# Side-chain changes in a nanobody directed at a quinol monooxygenase

The starting design was a nanobody modelled against two helices of a quinol monooxygenase from Bacillaceae. Every structure and outcome described here was computed, and none was measured.

Target sequence: MIIIHAFIKVNPEKRDEFLAAADKVMAGSKAEEGNISYHLYEDTKEQNSFVMVEEWKDQEAVKFHRGAPHYIAFGAESKSLLLGAPQVKVFEAEKLQ

Starting design: QLQLVESGGGLVQAGGSLRLSCTASGRTYFEGWFRQGPGKEREFVALIIWSTGSTYYADSVKGRFTISRDNAKNTLYLQMNSLKSEDTAVYYCAALGTNPSTGKFADYWGKGTRVTVSS

Modelled complex:
């Protein structure tokens, strides 16, 4: 199983635009055969600091996701909405419980 | 089910121009062009977002290519100017649409149209 945490800091003036873009990528990503889960969370202590928490079956699923039109569209659409590049962390993991 | 049909590919000399078209059979939420050159992975070219009309381009095509849409004809265009040999590829139309069986968003792809740029 592959876990991805994408940390995203959003320009406060672009919050609504970002959330609308995120809704589209989440819908597309959850429809992928290799997706286990795909959710956006916000830091309760720092408004407009988000993390996308993703679970994928394997590395082939992640490769397919990164070539998908909804993923590329999100990257292009969101670029001007962020305060900087997302910080992405990728883990190989086994679910213990 | 959403179908995407590309047209307008062909052979063109370097420095020339070509316009690609993509007709969609149903509603879309974004539309874009991707390409795959010989021995290369498919890469992003241009994208248009329906809700805002915003357009985005790969750095390699900025200033040379223009994406546009005719909403009445449900048709996406890619105007390609100042073509280079490195623009040789199969060009694919892609769109976000709705899967009619589930009602959920899904990506759709055309079969592609070949563009060959000769020197």
């Amino acid at each position: 199983m592959i876990i991805i945490h994408a940390f995203i800091k959003v320009n406060p003036e672009k919050r609504d635009e970002f959330l609308a873009a995120a809704d589209k990528v989440m819908a597309g990503s959850k429809a992928e055969e290799g997706n286990i889960s795909y959710h956006l969370y916000e830091d309760t202590k720092e408004q407009n600091s988000f993390v996308m928490v993703e679970e994928w079956k394997d590395q082939e699923a992640v490769k397919f996701h990164r070539g998908a039109p909804h993923y590329i569209a999100f990257g292009a659409e969101s670029k001007s909405l962020l305060l900087g590049a997302p910080q992405v962390k990728v883990f190989e993991a086994e679910k213990l419980q | 089910q959403l179908q995407l049909v590309e047209s307008g590919g062909g052979l063109v000399q370097a420095g020339g121009s070509l316009r690609l078209s993509c007709t969609a059979s149903g509603r879309t939420y974004f539309e874009g062009w991707f390409r795959q050159g010989p021995g290369k992975e498919r890469e992003f070219v241009a994208l248009i977002i329906w809700s805002t009309g915003s357009t985005y381009y790969a750095d390699s095509v900025k200033g040379r290519f223009t994406i546009s849409r005719d909403n009445a004809k449900n048709t996406l265009y890619l105007q390609m100017n100042s073509l280079k040999s490195e623009d040789t590829a199969v060009y694919y139309c892609a769109a976000l649409g709705t899967n009619p069986s589930t009602g959920k968003f899904a990506d759709y792809w055309g079969k592609g149209t070949r563009v060959t740029v000769s020197s």

Residues are numbered sequentially along each chain, rather than by an antibody scheme. Binder residues F30, F34, A94, D107 and W109 surrounded target P69, and D107 also hydrogen-bonded to target H70. Binder F44, L47, I49 and Y56 followed the same helix, covering target I72, A73, A76 and E77. From the binder's CDR3 loop, L96 and F105 reached K24 and A27 on the other target helix. This design served as the first running best.

## 1. I49Y, L96G and D107Q

Binder I49 had touched target E77, L96 target K24, and D107 target P69 and H70. With these changes, the complex was predicted to form far less readily. No reliable pose emerged, so new contacts were unknown. Glutamine may have disturbed the hydrogen bond to target H70, although no change was isolated.

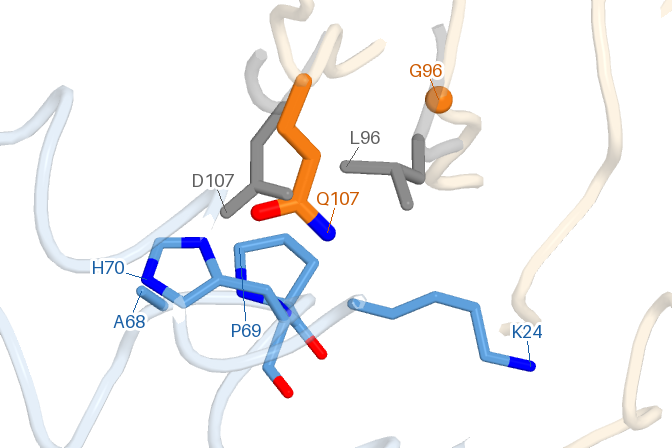
D107Q and L96G laid onto the earlier pose, with old side chains gray, new ones orange, and target K24, P69 and H70 blue. These views use one predicted model apiece and draw its polar contacts as dashes; the text follows the consensus of the predictions, so the two can differ.

## 2. L47I and I49Y

Binder L47 had rested on target A73, and I49 on target E77. With both swapped, the nanobody ended up a weaker predicted binder, and its placement was uncertain. Altered branching or a bulky ring may have fitted poorly against the helix.

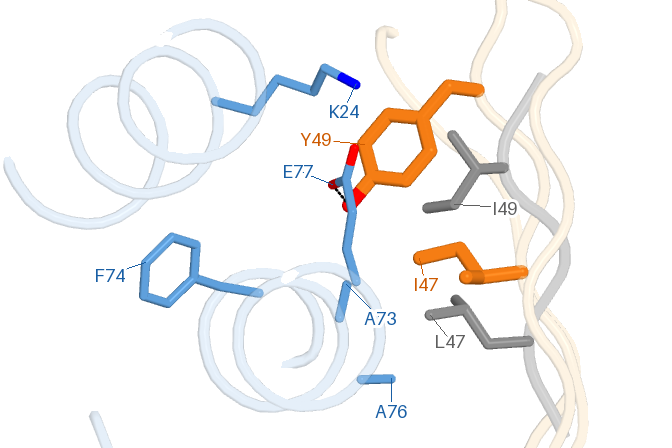
I49Y and L47I near target A73, A76 and E77.

## 3. F30Y, L96G and F105L

Binder F30, in CDR1, had covered target P69, H70 and A73, while L96 and F105 met target K24 and A27. Predicted association was strongly disfavored relative to the running best. The pose was unresolved, but burying a hydroxyl at position 30 could have been costly.

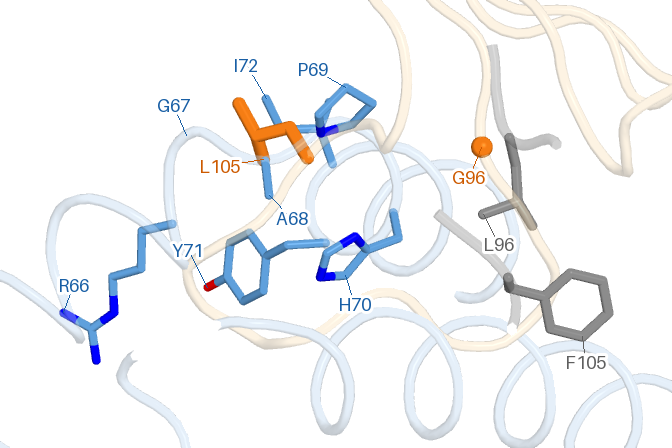
F105L and L96G laid onto the earlier pose, with target P69, H70 and Y71.

## 4. F30M, Y56M and D107L

Binder F30 and D107 had shared target P69 and H70, and Y56 had lain against target A76 and E77. With the changes introduced, predicted affinity fell. No dependable pose was found. Leucine's side chain cannot hydrogen-bond to histidine, which plausibly contributed.

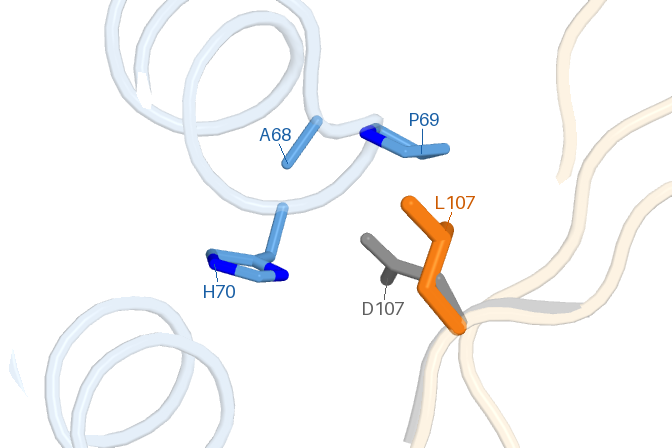
D107L superimposed on the earlier pose beside target A68, P69 and H70.

## 5. F30V, Y56R and L96K

Binder F30 and Y56 had contacted the target helix running from P69 to E77, and L96 had touched target K24. Together, the changes were predicted to destabilize the complex greatly. The geometry was uncertain, but valine offers less packing surface than phenylalanine, and the new lysine may have repelled target K24.

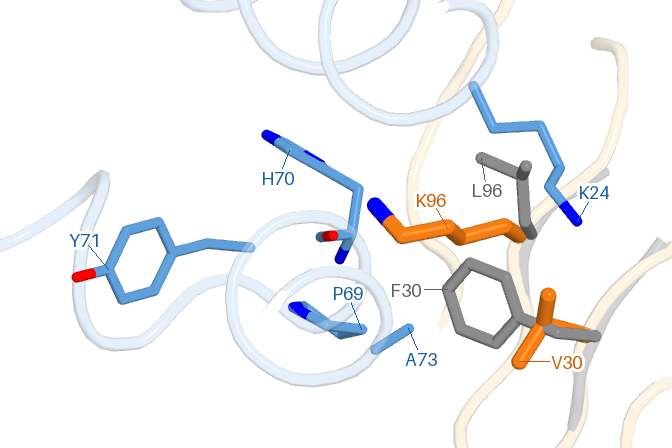
F30V and L96K laid onto the earlier pose near target K24, P69 and H70.

## 6. F30R, L47V and F105V

Binder F30 and L47 had both met target A73, and F105 target A27. The mutant complex was expected to form less readily, and the nanobody could not be placed securely. These target alanines probably suited the original hydrophobic groups better than a charge or shorter side chains.

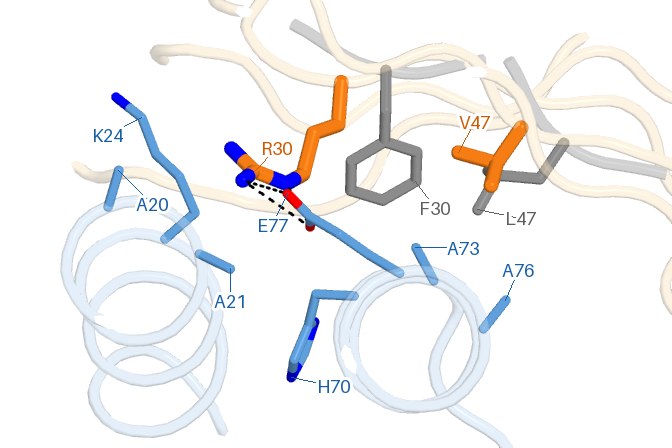
F30R and L47V with target K24, H70 and A73.

## 7. I49H, S51D and A94I

Binder I49 had touched target E77 and A94 target P69, whereas S51, in CDR2, had no lasting contact. These swaps left a weaker predicted binder without a settled pose. Isoleucine may have crowded the proline, or aspartate may have brought negative charge too near target E77.

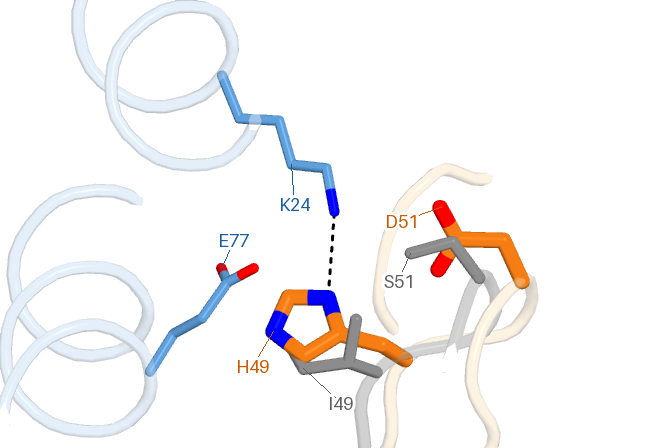
I49H and S51D with target K24 and E77.

## 8. F30G, L96E and F105W

Binder F30 had lain over target P69, H70 and A73, with L96 and F105 on target K24 and A27. For this mutant, computed association was heavily disfavored. New contacts could not be assigned, although removing the entire side chain at position 30 probably sacrificed central packing.

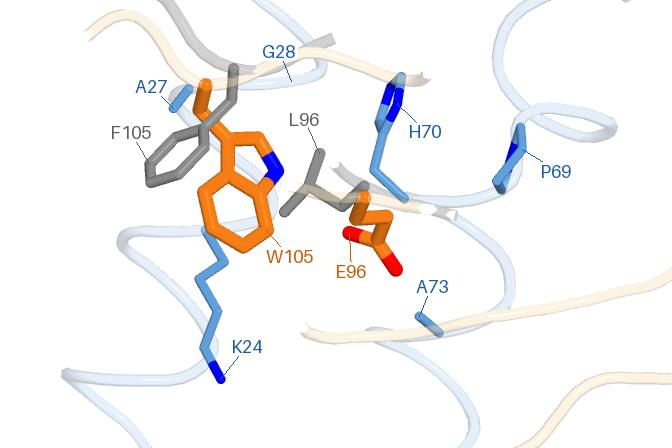
F105W and L96E near target K24, A27 and G28.

## 9. F30R, S51M and D107G

Binder F30 and D107 had both engaged target P69 and H70, while S51 lacked a regular partner. Predicted affinity fell sharply, and no trustworthy pose remained. Losing the ring and the hydrogen bond together may have undermined the center of the site.

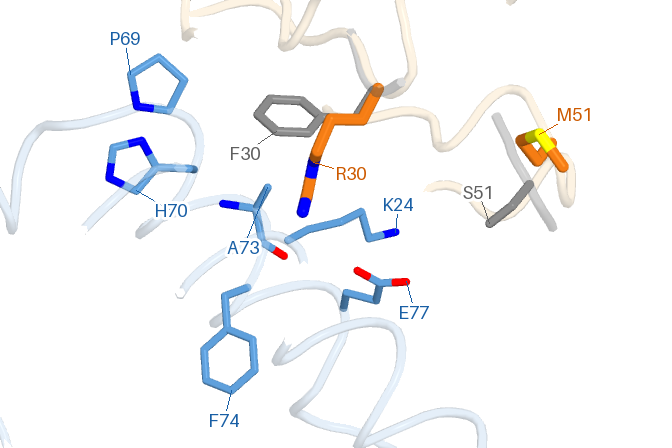
F30R and S51M superimposed on the earlier pose with target P69, H70, A73 and E77.

## 10. F30L, Y56F and D107S

Binder F30 and D107 had adjoined target P69 and H70, and Y56 target A76 and E77. The predicted outcome was a less stable complex. Its arrangement was unclear, but serine may have been too short to reach target H70, and leucine an imperfect substitute for a flat ring.

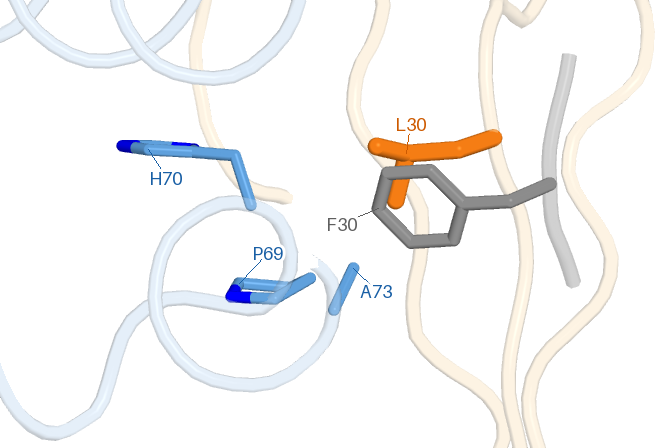
F30L beside target P69, H70 and A73.

## 11. F30K and S51D

Of these binder residues, only F30 had made persistent contacts, with target P69, H70 and A73. The mutant complex was predicted to form much less readily and had no well-defined pose. A charge on this largely nonpolar patch was the likelier cause, although S51D could have contributed.

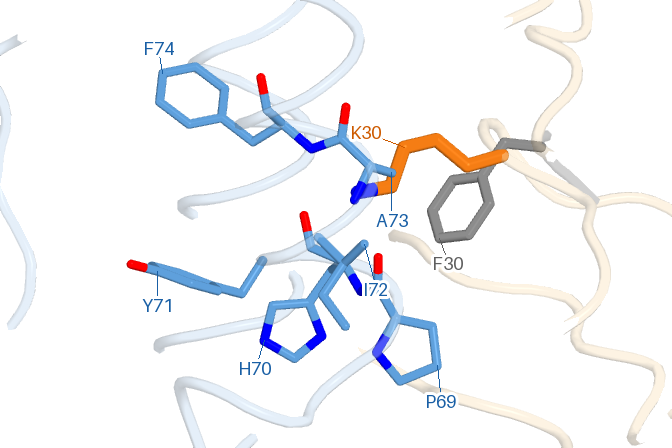
F30K laid onto the earlier pose near target P69, H70 and A73.

## 12. T98I and D107F

Binder T98 had no consistent contact, whereas D107 had hydrogen-bonded to target H70. With both replaced, the nanobody ended up a weaker predicted binder. Its position was undetermined, but the result fitted a preference for a small hydrogen-bonding group at 107.

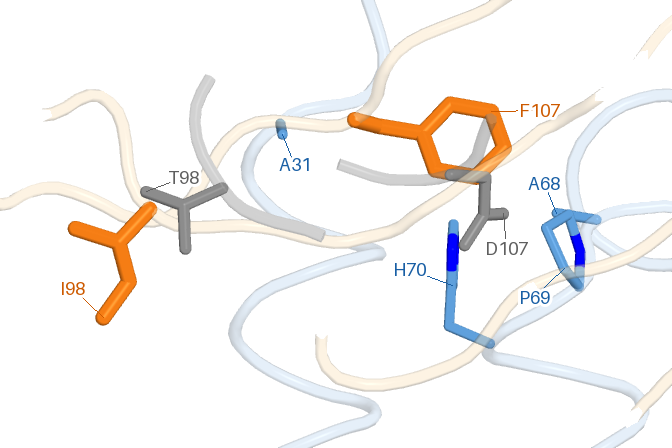
D107F and T98I with target A31, P69 and H70.

## 13. I49H, Y56R and D107A

Binder I49 and Y56 had both touched target E77, and D107 target P69 and H70. Modelled association was strongly disfavored, with no reliable placement. Any attraction between arginine and target E77 apparently failed to offset lost packing or hydrogen bonding.

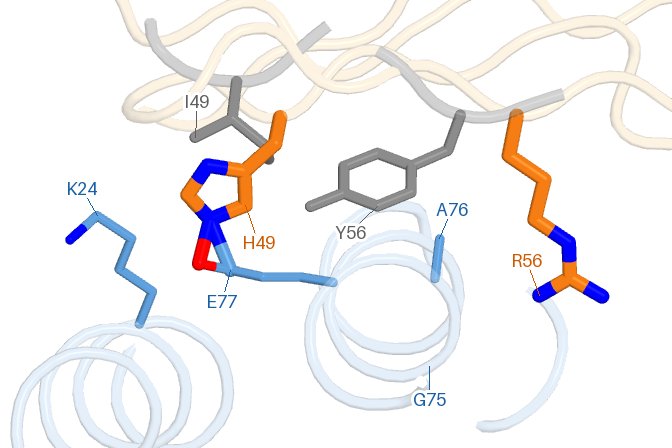
Y56R and I49H near target A76 and E77.

## 14. F30L, A94V and D107G

All three original binder residues had bordered target P69. With the changes introduced, computed affinity fell, and the starting design remained the running best. The pose was doubtful, but valine may have crowded the proline, and glycine offered no side chain to target H70.

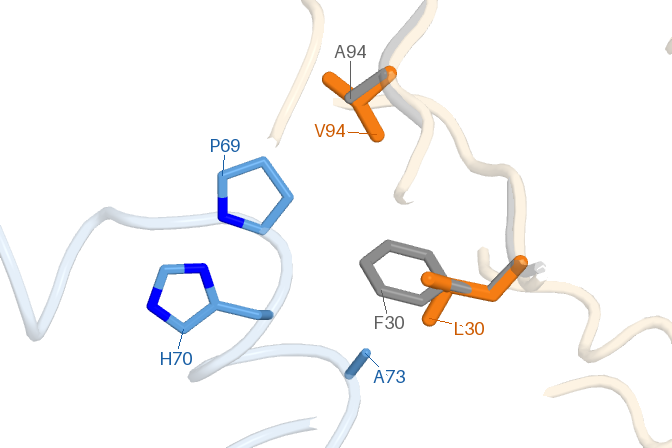
F30L and A94V superimposed on the earlier pose beside target P69, H70 and A73.

## 15. Y56F, F105Y and A106R

Binder Y56 had touched target A76 and E77, and F105 target A27, while A106 had no stable partner. The changes were predicted to stabilize the complex, and this mutant became the running best. Binder F56 kept only target A76, Y105 spread across target D23, K24 and A27, and R106 made no lasting contact. Broader coverage of that helix may have helped, although the three contributions could not be separated.

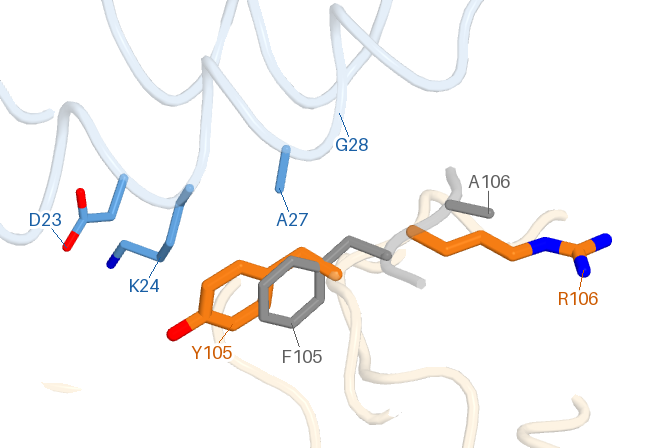
F105Y and A106R with target D23, K24, A27 and G28.

## 16. E31M, F56L and Y105F

Binder E31 had lacked persistent contacts, F56 had met target A76, and Y105 had covered target D23, K24 and A27. The complex was predicted to form far more readily, and all three changes were carried forward. Binder L56 and F105 kept their predecessors' partners, suggesting that the hydroxyl at 105 was dispensable, and R106 now reached target A31. Binder M31 made no regular contact, so the contacts hardly explained the size of the gain. Removing a charge next to binder F30 may have helped indirectly.

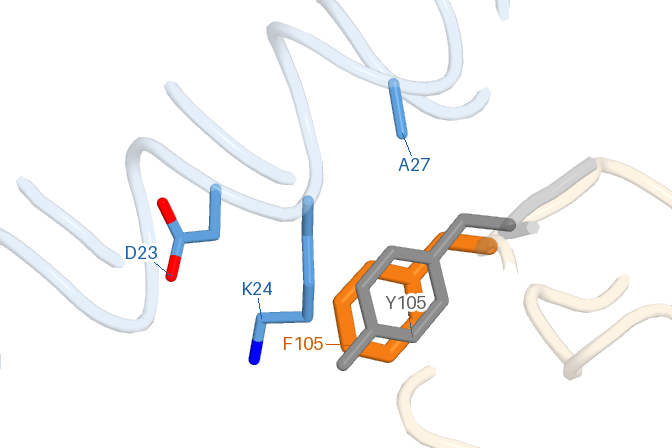
Y105F beside target D23, K24 and A27.

## 17. L56I and L96G

Binder L56 had rested on target A76, and L96 on target K24. With both swapped, the nanobody ended up a stronger predicted binder and became the running best. Binder I56 retained target A76, while G96 had no steady partner. These contacts did not explain the gain, though removing the leucine may have let neighboring aromatic residues settle against the helix.

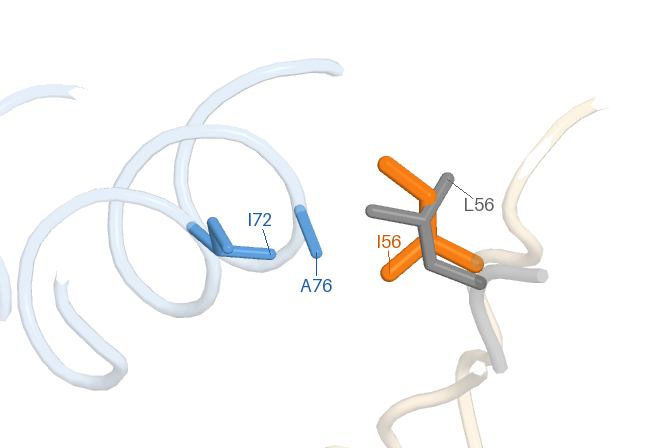
L56I near target I72 and A76.

## The best design and what the target favors

Mutant 17 was the best overall and was predicted to bind far better than the start, from which it differed by E31M, Y56I, L96G and A106R.

Final design: QLQLVESGGGLVQAGGSLRLSCTASGRTYFMGWFRQGPGKEREFVALIIWSTGSTIYADSVKGRFTISRDNAKNTLYLQMNSLKSEDTAVYYCAAGGTNPSTGKFRDYWGKGTRVTVSS

Its interface was modelled with confidence. Binder Y29 touched target K24, F105 contacted target K24, A27, G28 and H70, and E41 formed a salt bridge with target K63. Binder D107 hydrogen-bonded to both the side chain and the backbone of target H70.

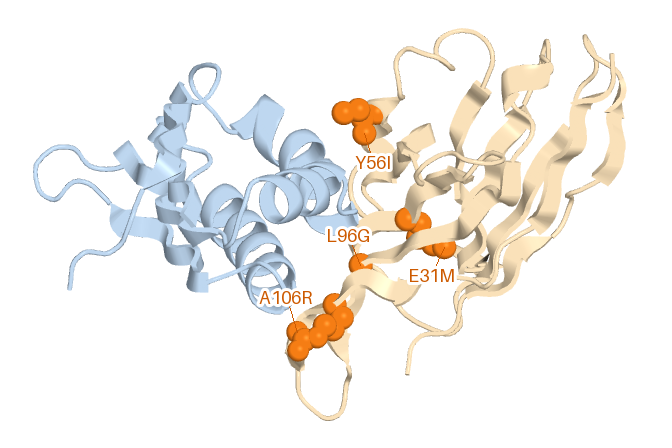
The final complex, with the target pale blue, the binder pale orange, and side chains that differ from the start as orange spheres.

The predictions favored a hydrophobic enclosure around target P69, I72 and A73, built from binder F30, F34, F44, L47, a small A94 and W109, with D107 supplying hydrogen bonds. Every mutant that replaced binder F30, L47, I49, A94 or D107 fared worse, although each carried other changes too. Binder F34, F44 and W109 were never varied.

Toward the edges, the favored binders had isoleucine at 49, a branched aliphatic residue at 56 against target A76, and phenylalanine at 105, accompanied by methionine at 31 and arginine at 106. Position 96 needed no side chain in the final background, so the losses in mutants 1 and 3 probably reflected the accompanying changes or their different background. The predictions argued against combinations that placed charge at binder positions 30, 56 or 96, added bulk at 49 or 94, or gave up the phenylalanine at 30 or the aspartate at 107.